Mutating a nanobody against a putative bacterial endonuclease

The target is a putative endonuclease from bacteria, possibly a single domain of it: MEKYYVYLLVSLMDNSWYIGYTSNLDERIIQHNSGRTITTSKKMPWEILYYEVSFTKQDAIAREKYLKSGMGRRYLKNRLKNQLDF

The starting nanobody, numbered sequentially along the chain like the target, is: EVQLVESGGGLVQAGDSLRLSCTASGRDFTIPFSAWFRQAPGKEREFVSVIEWSDGSADYADSVRGRFSISADSAKNTVYLQMNSLKPEDTAVYYCAVLIERPRGSSRPTGLRRHWGQGTQVTVSS

Co-folded model of the target and the binder:
Amino acid sequence: MEKYYVYLLVSLMDNSWYIGYTSNLDERIIQHNSGRTITTSKKMPWEILYYEVSFTKQDAIAREKYLKSGMGRRYLKNRLKNQLDF
Amino acid sequence: EVQLVESGGGLVQAGDSLRLSCTASGRDFTIPFSAWFRQAPGKEREFVSVIEWSDGSADYADSVRGRFSISADSAKNTVYLQMNSLKPEDTAVYYCAVLIERPRGSSRPTGLRRHWGQGTQVTVSS
């Protein structure tokens, strides 16, 4: 069964968030930290905070869109409250 | 498990220099990035500098750019922060942080995770 990951990264430089989706999470995190992704290259390095698994691409895309929204951001802050230490 | 030991803090006068060191020990990981953060009393911890171990690429917070220099010695597993032209506003506890990478395909969680040292006090008097 093919897996699609919707993930959250945080920048060590300014604590900003990046949300994306991928079928290969390990390789995508390396790509973000290699300077080859224009959106994230200026705020390297990135730490992984969270990911979810979907079994269809369409569900992952829909979930990514939600998590990028203001409501999705509030959901993640609440869910990750204990992990987001200072 | 990774262990980080910072050293080199102290009390100095404005205009002085200090060099901080952070030595990493442990097994079953690599360290692609190391960083320095600082926290002044009553303030949030803030980014100071970061280095990529593979090529020595470095970046700095605007408040320290041109005065601070980060470097790494892979033979000693040690990252340094050279702090020149120190100002009273540089007074803080300085923390070393590393991003570690574990072998792929393990049962461990995917991705790079940040680990902190215990901190070293830097005090700059006017």

However plausible they look, the structures and binding effects described here are computed predictions, not measurements.

Candidate 1. We begin with T110->A/L112->F/R114->E, all in the nanobody's CDR3. Predicted affinity is far lower, with no reliable pose. In the starting design, T110 hydrogen-bonds to the target's D26, L112 rests against its N33, and R114 forms a salt bridge with its E47. Alanine lacks threonine's hydroxyl, and glutamate would set like charges face to face, so either may contribute. The start remains our working design.

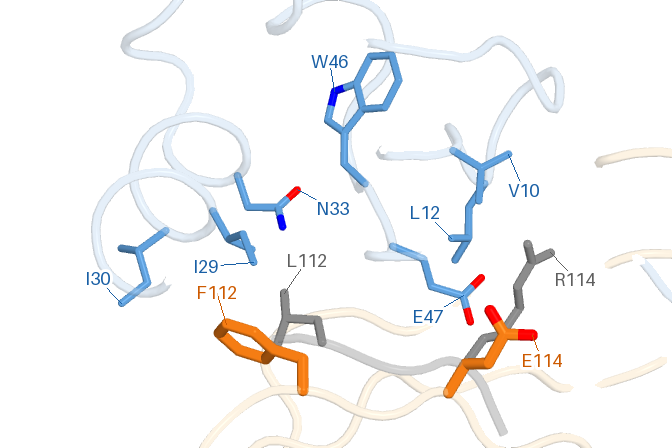
L112->F/R114->E overlaid on the earlier pose near the target's I29, N33 and E47, with old side chains gray, new ones orange and target residues blue. In every panel, a dashed line is a polar contact in that particular model; the description keeps to bonds found in a majority of the models.

Candidate 2. With T110->H/L112->N, predicted affinity is essentially unchanged. H110 preserves a hydrogen bond to the target's D26 and also reaches its L25 and Y51. N112 gives up the packing against the target's N33 but keeps the backbone-to-backbone hydrogen bond with its I48, which needs no particular side chain. Gain and loss may cancel, and we keep the starting sequence.

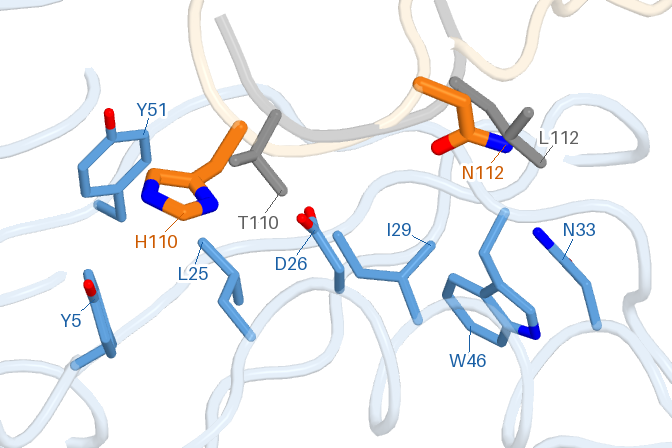
T110->H/L112->N with the target's L25, D26, N33 and Y51.

Candidate 3. Next comes F33->M/D59->E/L99->M/R113->K, and the modelled interface deteriorates sharply, leaving no trustworthy placement. In the working design, F33 of CDR1 covers the target's N33, M44 and P45, while L99 of CDR3 meets its L12, P45 and E47. D59 of CDR2 touches the target's M13, and R113 its I48. Each swap looks mild, but together they may spoil a close fit.

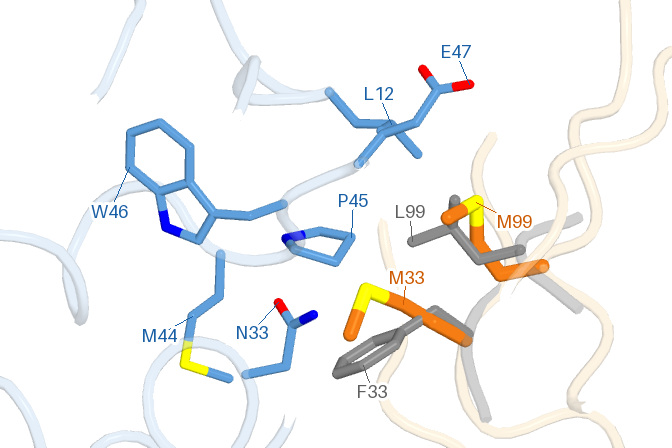
F33->M/L99->M overlaid on the earlier pose, beside the target's L12, M44 and P45.

Candidate 4. E52->Y/L99->S comes out far behind in the prediction and finds no dependable pose. The nanobody's E52, in CDR2, only grazes the target's N33 and M44, so it has little contact to lose, although a tyrosine might crowd that spot. Serine at 99 is too small and polar to replace leucine against the target's L12 and P45, which seems the likelier problem.

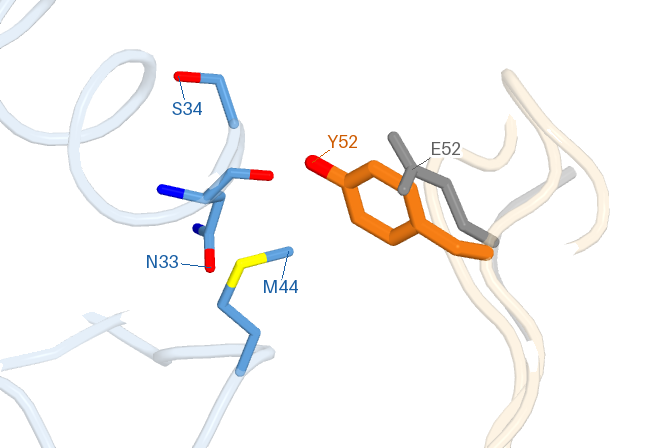
E52->Y overlaid on the earlier pose, near the target's N33, S34 and M44.

Candidate 5. For D59->R/R108->P/T110->R/R114->K, predicted affinity is higher. Where D59 simply lay against the target's M13, R59 also packs with M44 and hydrogen-bonds to the backbone of S41, K42 and M44. A long side chain rich in donors suits a loop offering carbonyl oxygens. R110 uses its backbone to bond to the target's D26, and K114 maintains the salt bridge to E47. P108 brushes the target's Y51, where R108 had no lasting contact, and the nanobody's V50 picks up the target's L12. R59 shows the most new contact, but the credit belongs to the set, which becomes the working design.

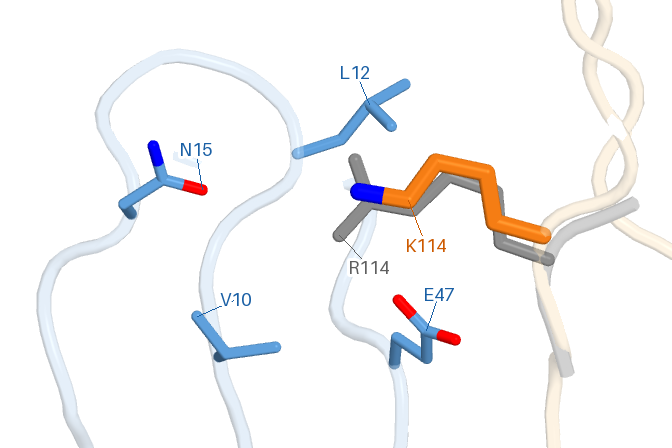
R114->K with the target's V10, L12, N15 and E47.

Candidate 6. Now take R59->D/R110->I/K114->Q. The modelled interface deteriorates badly, and no convincing pose remains. Aspartate cannot donate the hydrogen bonds that R59 makes to the target's loop, and glutamine cannot form a salt bridge with the target's E47. Isoleucine also removes a positive charge beside the target's D26. The starting design docks with D59, so that reversion is probably not the whole story.

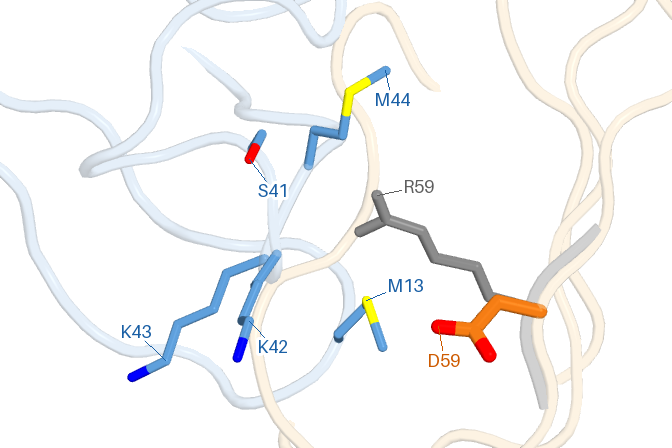
R59->D overlaid on the earlier pose, against the target's M13 and its S41 to M44 loop.

Candidate 7. L99->A/R110->T/K114->R leaves predicted affinity much lower, without a credible complex. T110 and R114 both contact the target in the starting design, so suspicion falls on A99. A lone methyl group would leave a gap where leucine meets the target's L12 and P45. That fits the serine in candidate 4, though neither candidate changes position 99 alone.

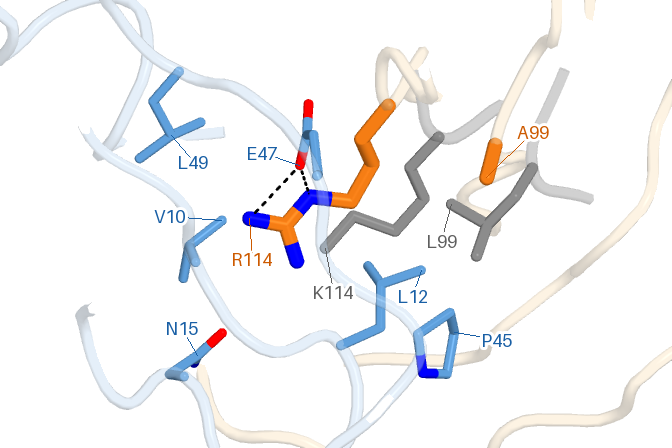
K114->R/L99->A with the target's L12, P45 and E47.

Candidate 8. The combination F33->Y/L99->M/P109->D/R110->H comes out behind in the prediction, though it still docks. Y33 hydrogen-bonds to the backbone of the target's N33 and stays on P45, but loses M44. M99 covers the target's L12, P45 and E47, so methionine can fit here. D109 abandons proline's packing against the target's L25 and Y51, which H110 now touches while bonding to D26. Elsewhere, the nanobody's R104 gains a salt bridge to that D26, and its L112 leaves the target's N33. The lost packing may outweigh the new polar contacts, and candidate 5 stays in place.

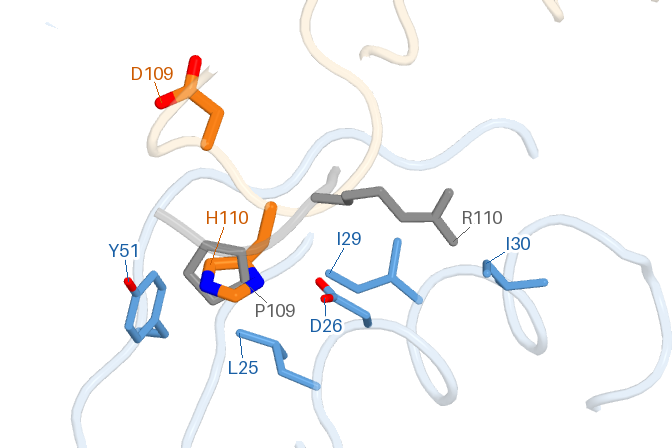
R110->H/P109->D with the target's L25, D26 and Y51.

Candidate 9. When we try F33->T/R59->V/L99->F/G111->Y, predicted affinity is far lower and the pose is uncertain. Threonine offers much less surface than F33 to the target's M44 and P45, and valine cannot supply R59's side-chain hydrogen bonds. Meanwhile, rings replace L99 and G111, a CDR3 glycine that just skims the target's I29 and I48. Lost contact and crowding are both possible.

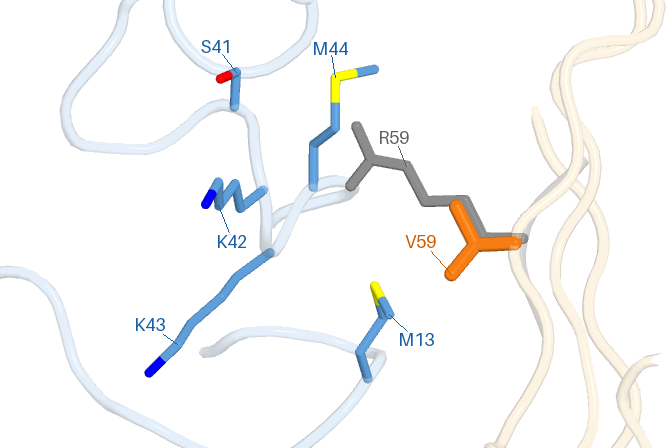
R59->V overlaid on the earlier pose, near the target's M13, S41, K42 and M44.

Candidate 10. P109->F/K114->N falls well behind in the prediction, with no reliable docking. The nanobody's P109 sits against the target's L25 and Y51, where phenylalanine would be suitably nonpolar but perhaps too bulky. Asparagine at 114 is short and neutral, so it cannot reproduce lysine's salt bridge to the target's E47.

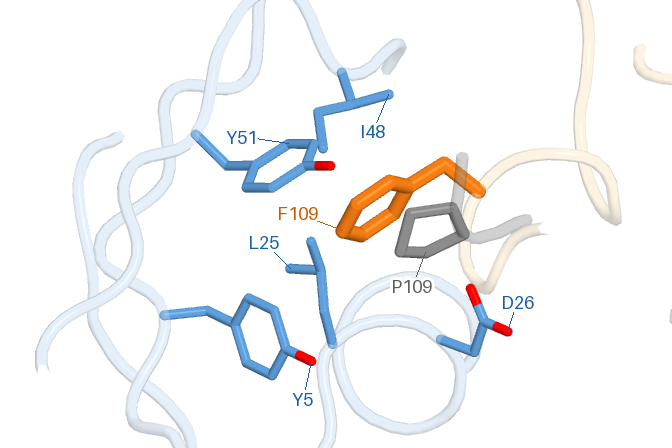
P109->F with the target's Y5, L25, I48 and Y51.

Candidate 11. Under R59->D/R110->E, the modelled interface deteriorates severely, and the nanobody has no settled placement. Both mutations turn a positive charge negative. D59 forfeits arginine's bonds to the target's loop, and E110 would sit beside the target's acidic D26. Repulsion there is a reasonable guess, since this time the lysine at 114 is untouched.

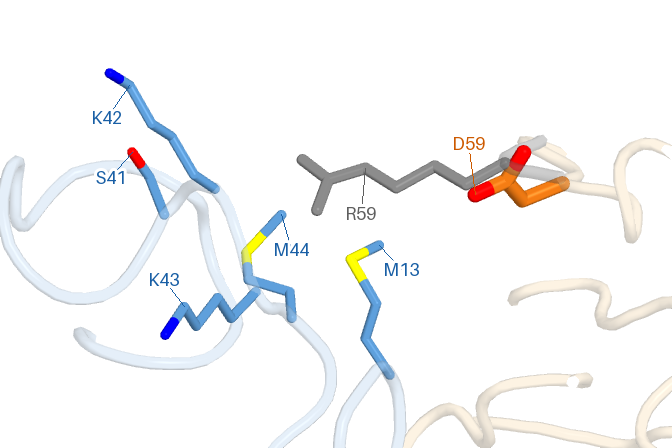
R59->D with the target's M13, S41, K42 and M44.

Candidate 12. With P109->L/L112->H/K114->R, the modelled interface improves. L109 keeps the target's Y51 and trades L25 for I48. H112 retains the backbone pairing with I48 and, in place of leucine's contact with the target's N33, packs against I29 and I30 and hydrogen-bonds to D26. Histidine's flat ring and polar nitrogens plausibly suit this helix, where nonpolar and acidic residues lie together. R114 keeps the salt bridge, and L99 gains contact with the target's E47. The nanobody's V50 loses the target's L12, and R110 loses its backbone bond to D26. We carry all three mutations into the working design.

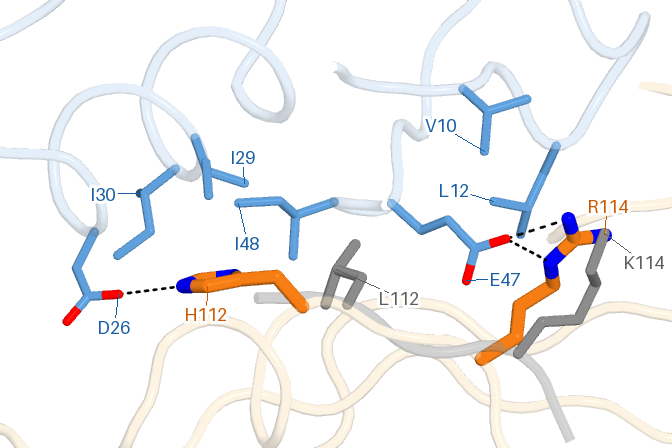
L112->H/K114->R with the target's D26, I29, I30, E47 and I48.

Candidate 13. F33->I/R59->Y/L99->E gives a much lower predicted affinity and no dependable pose. Isoleucine lacks the broad ring that F33 lays over the target's M44 and P45. Tyrosine is unlikely to match R59's bonding to the backbone of the target's S41 and K42. Glutamate at 99 would put a negative charge into a packed site next to the target's own E47.

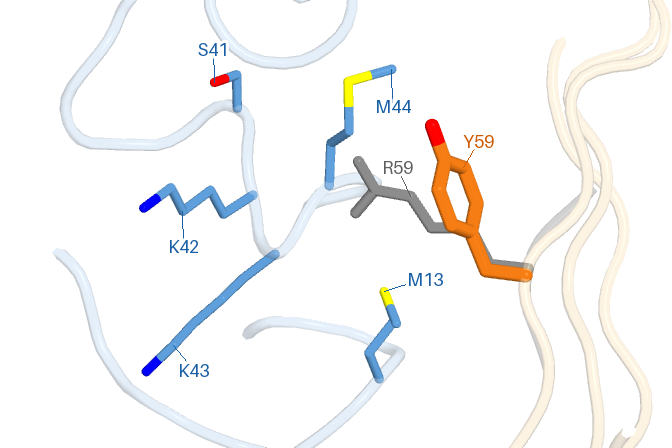
R59->Y overlaid on the earlier pose, beside the target's M13, S41 and K42.

Candidate 14. The pair R59->V/R114->H comes out a long way behind in the prediction, with the pose in doubt. Valine gives up the side-chain bonds to the target's loop, while histidine, shorter than arginine and mostly neutral, is a poor partner for the target's E47. Two separate polar anchors are probably weakened at once.

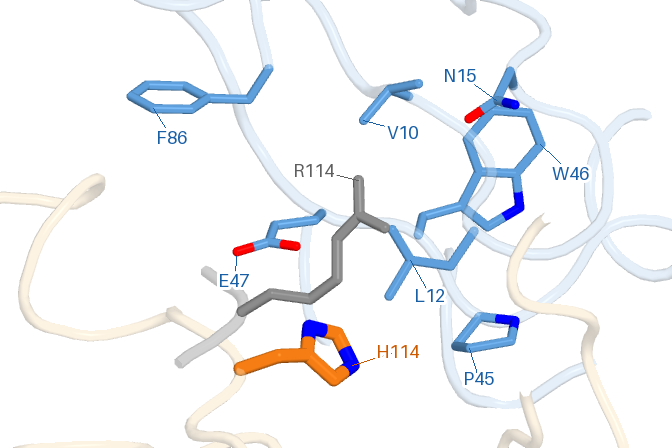
R114->H with the target's V10, L12 and E47.

Candidate 15. After F33->S/S106->Q/P108->Q, the modelled interface deteriorates greatly, and no firm pose emerges. The nanobody's S106 has no persistent target contact, so the other mutations are easier to suspect. Serine strips the ring from the target's N33, M44 and P45. Glutamine replaces a proline that now rests on the target's Y51 and may help hold CDR3 in shape.

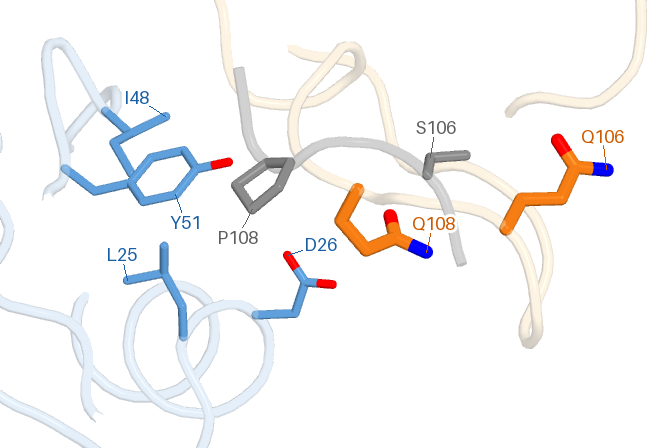
P108->Q/S106->Q overlaid on the earlier pose, near the target's L25, D26 and Y51.

Candidate 16. Predicted affinity is far lower for F33->K/L99->I/L109->W/H112->K, which yields no trustworthy complex. Lysines replace the rings that lie on the target's M44 and P45 and on its I29 and I30, bringing charge to largely nonpolar surfaces. Isoleucine alters the branching against the target's P45, and tryptophan adds bulk by its I48 and Y51. We cannot separate these effects.

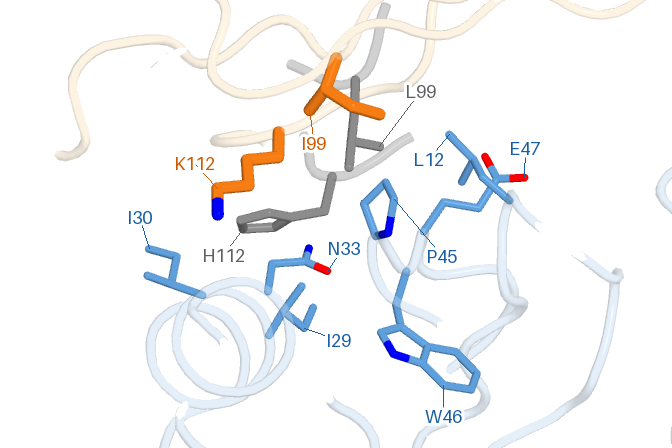
H112->K/L99->I overlaid on the earlier pose, with the target's I29, I30, P45 and E47.

Candidate 17. F33->I/V50->T/R59->H/R104->L lands far behind in the prediction, lacking a reliable placement. The nanobody's F33 and V50 both press on the target's P45, and here one loses its ring while the other turns polar. Histidine probably falls short of the loop backbone that R59 reaches. R104 makes only glancing contact with the target's E27, so its role is unclear.

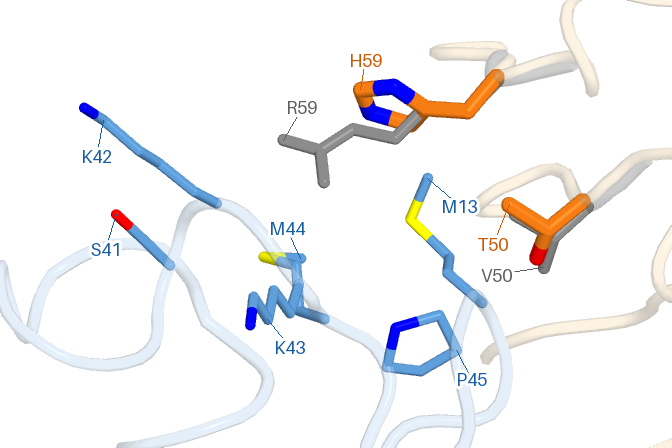
R59->H/V50->T overlaid on the earlier pose, near the target's M13, S41, K42 and P45.

Candidate 18. For E101->Q/P103->L, both in CDR3, predicted affinity is higher. The direct contacts do not explain it: E101 packed against the target's I30, Q101 only brushes I30 and D26, and neither residue at 103 holds a contact. The gains lie further along the loop. P108 now meets the target's Y5 and pairs backbones with D26, and R110 recovers its backbone bond to D26. Removing a negative charge near that aspartate, or freeing the loop of a proline, may let CDR3 settle better. Both mutations stay.

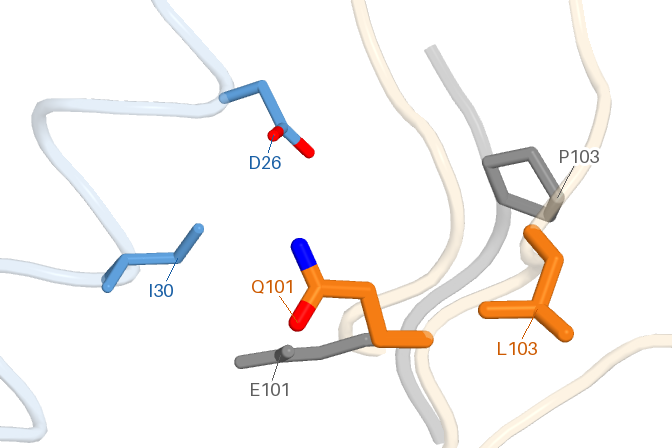
E101->Q/P103->L with the target's D26 and I30.

Candidate 18 is the best design overall, with a confidently modelled interface, and it comes out far ahead of the start in the prediction. It carries D59->R/E101->Q/P103->L/R108->P/P109->L/T110->R/L112->H, and position 114 has returned to arginine.

Its sequence is: EVQLVESGGGLVQAGDSLRLSCTASGRDFTIPFSAWFRQAPGKEREFVSVIEWSDGSARYADSVRGRFSISADSAKNTVYLQMNSLKPEDTAVYYCAVLIQRLRGSSPLRGHRRHWGQGTQVTVSS

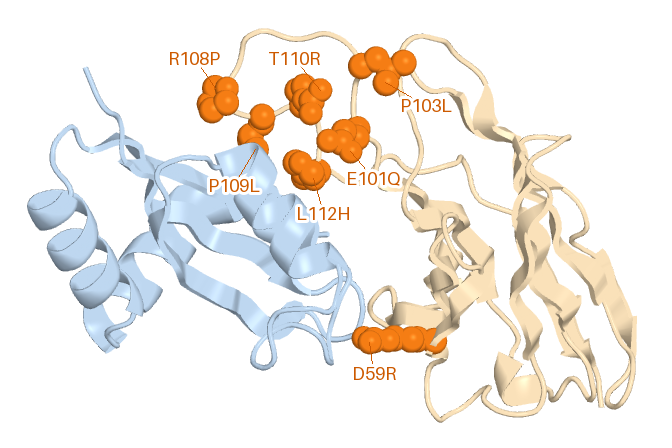
The whole final complex, with the target pale blue, the nanobody pale orange and side chains that differ from the start as orange spheres.

So what does this target want? Since mutations always arrive together, we are reading patterns. Around the target's L12, M13, M44 and P45, the predictions favor nonpolar packing from the nanobody: an aromatic ring at 33, preferably phenylalanine, and leucine at 99, supported by V50 and the framework's F37 and F47. At 59 they favor arginine, which reaches the backbone of the target's S41 to M44 loop. At 114 they favor arginine or lysine, paired with the target's E47.

Along the target's L25 to I30 helix and its neighbouring strands, the favored CDR3 has proline at 108 and leucine at 109 against Y51, arginine at 110 beside D26, and histidine at 112 bridging D26, I29 and I30. The nanobody's H112 and R113 also hydrogen-bond to the backbone of the target's I48, and a neutral residue at 101 may help.

The predictions disfavor designs with small or charged residues at 33 or 99, bulky rings at 109, no arginine at 59 once it is gained, or no positive charge at 114. They also suggest keeping acidic side chains away from the target's D26 and E47.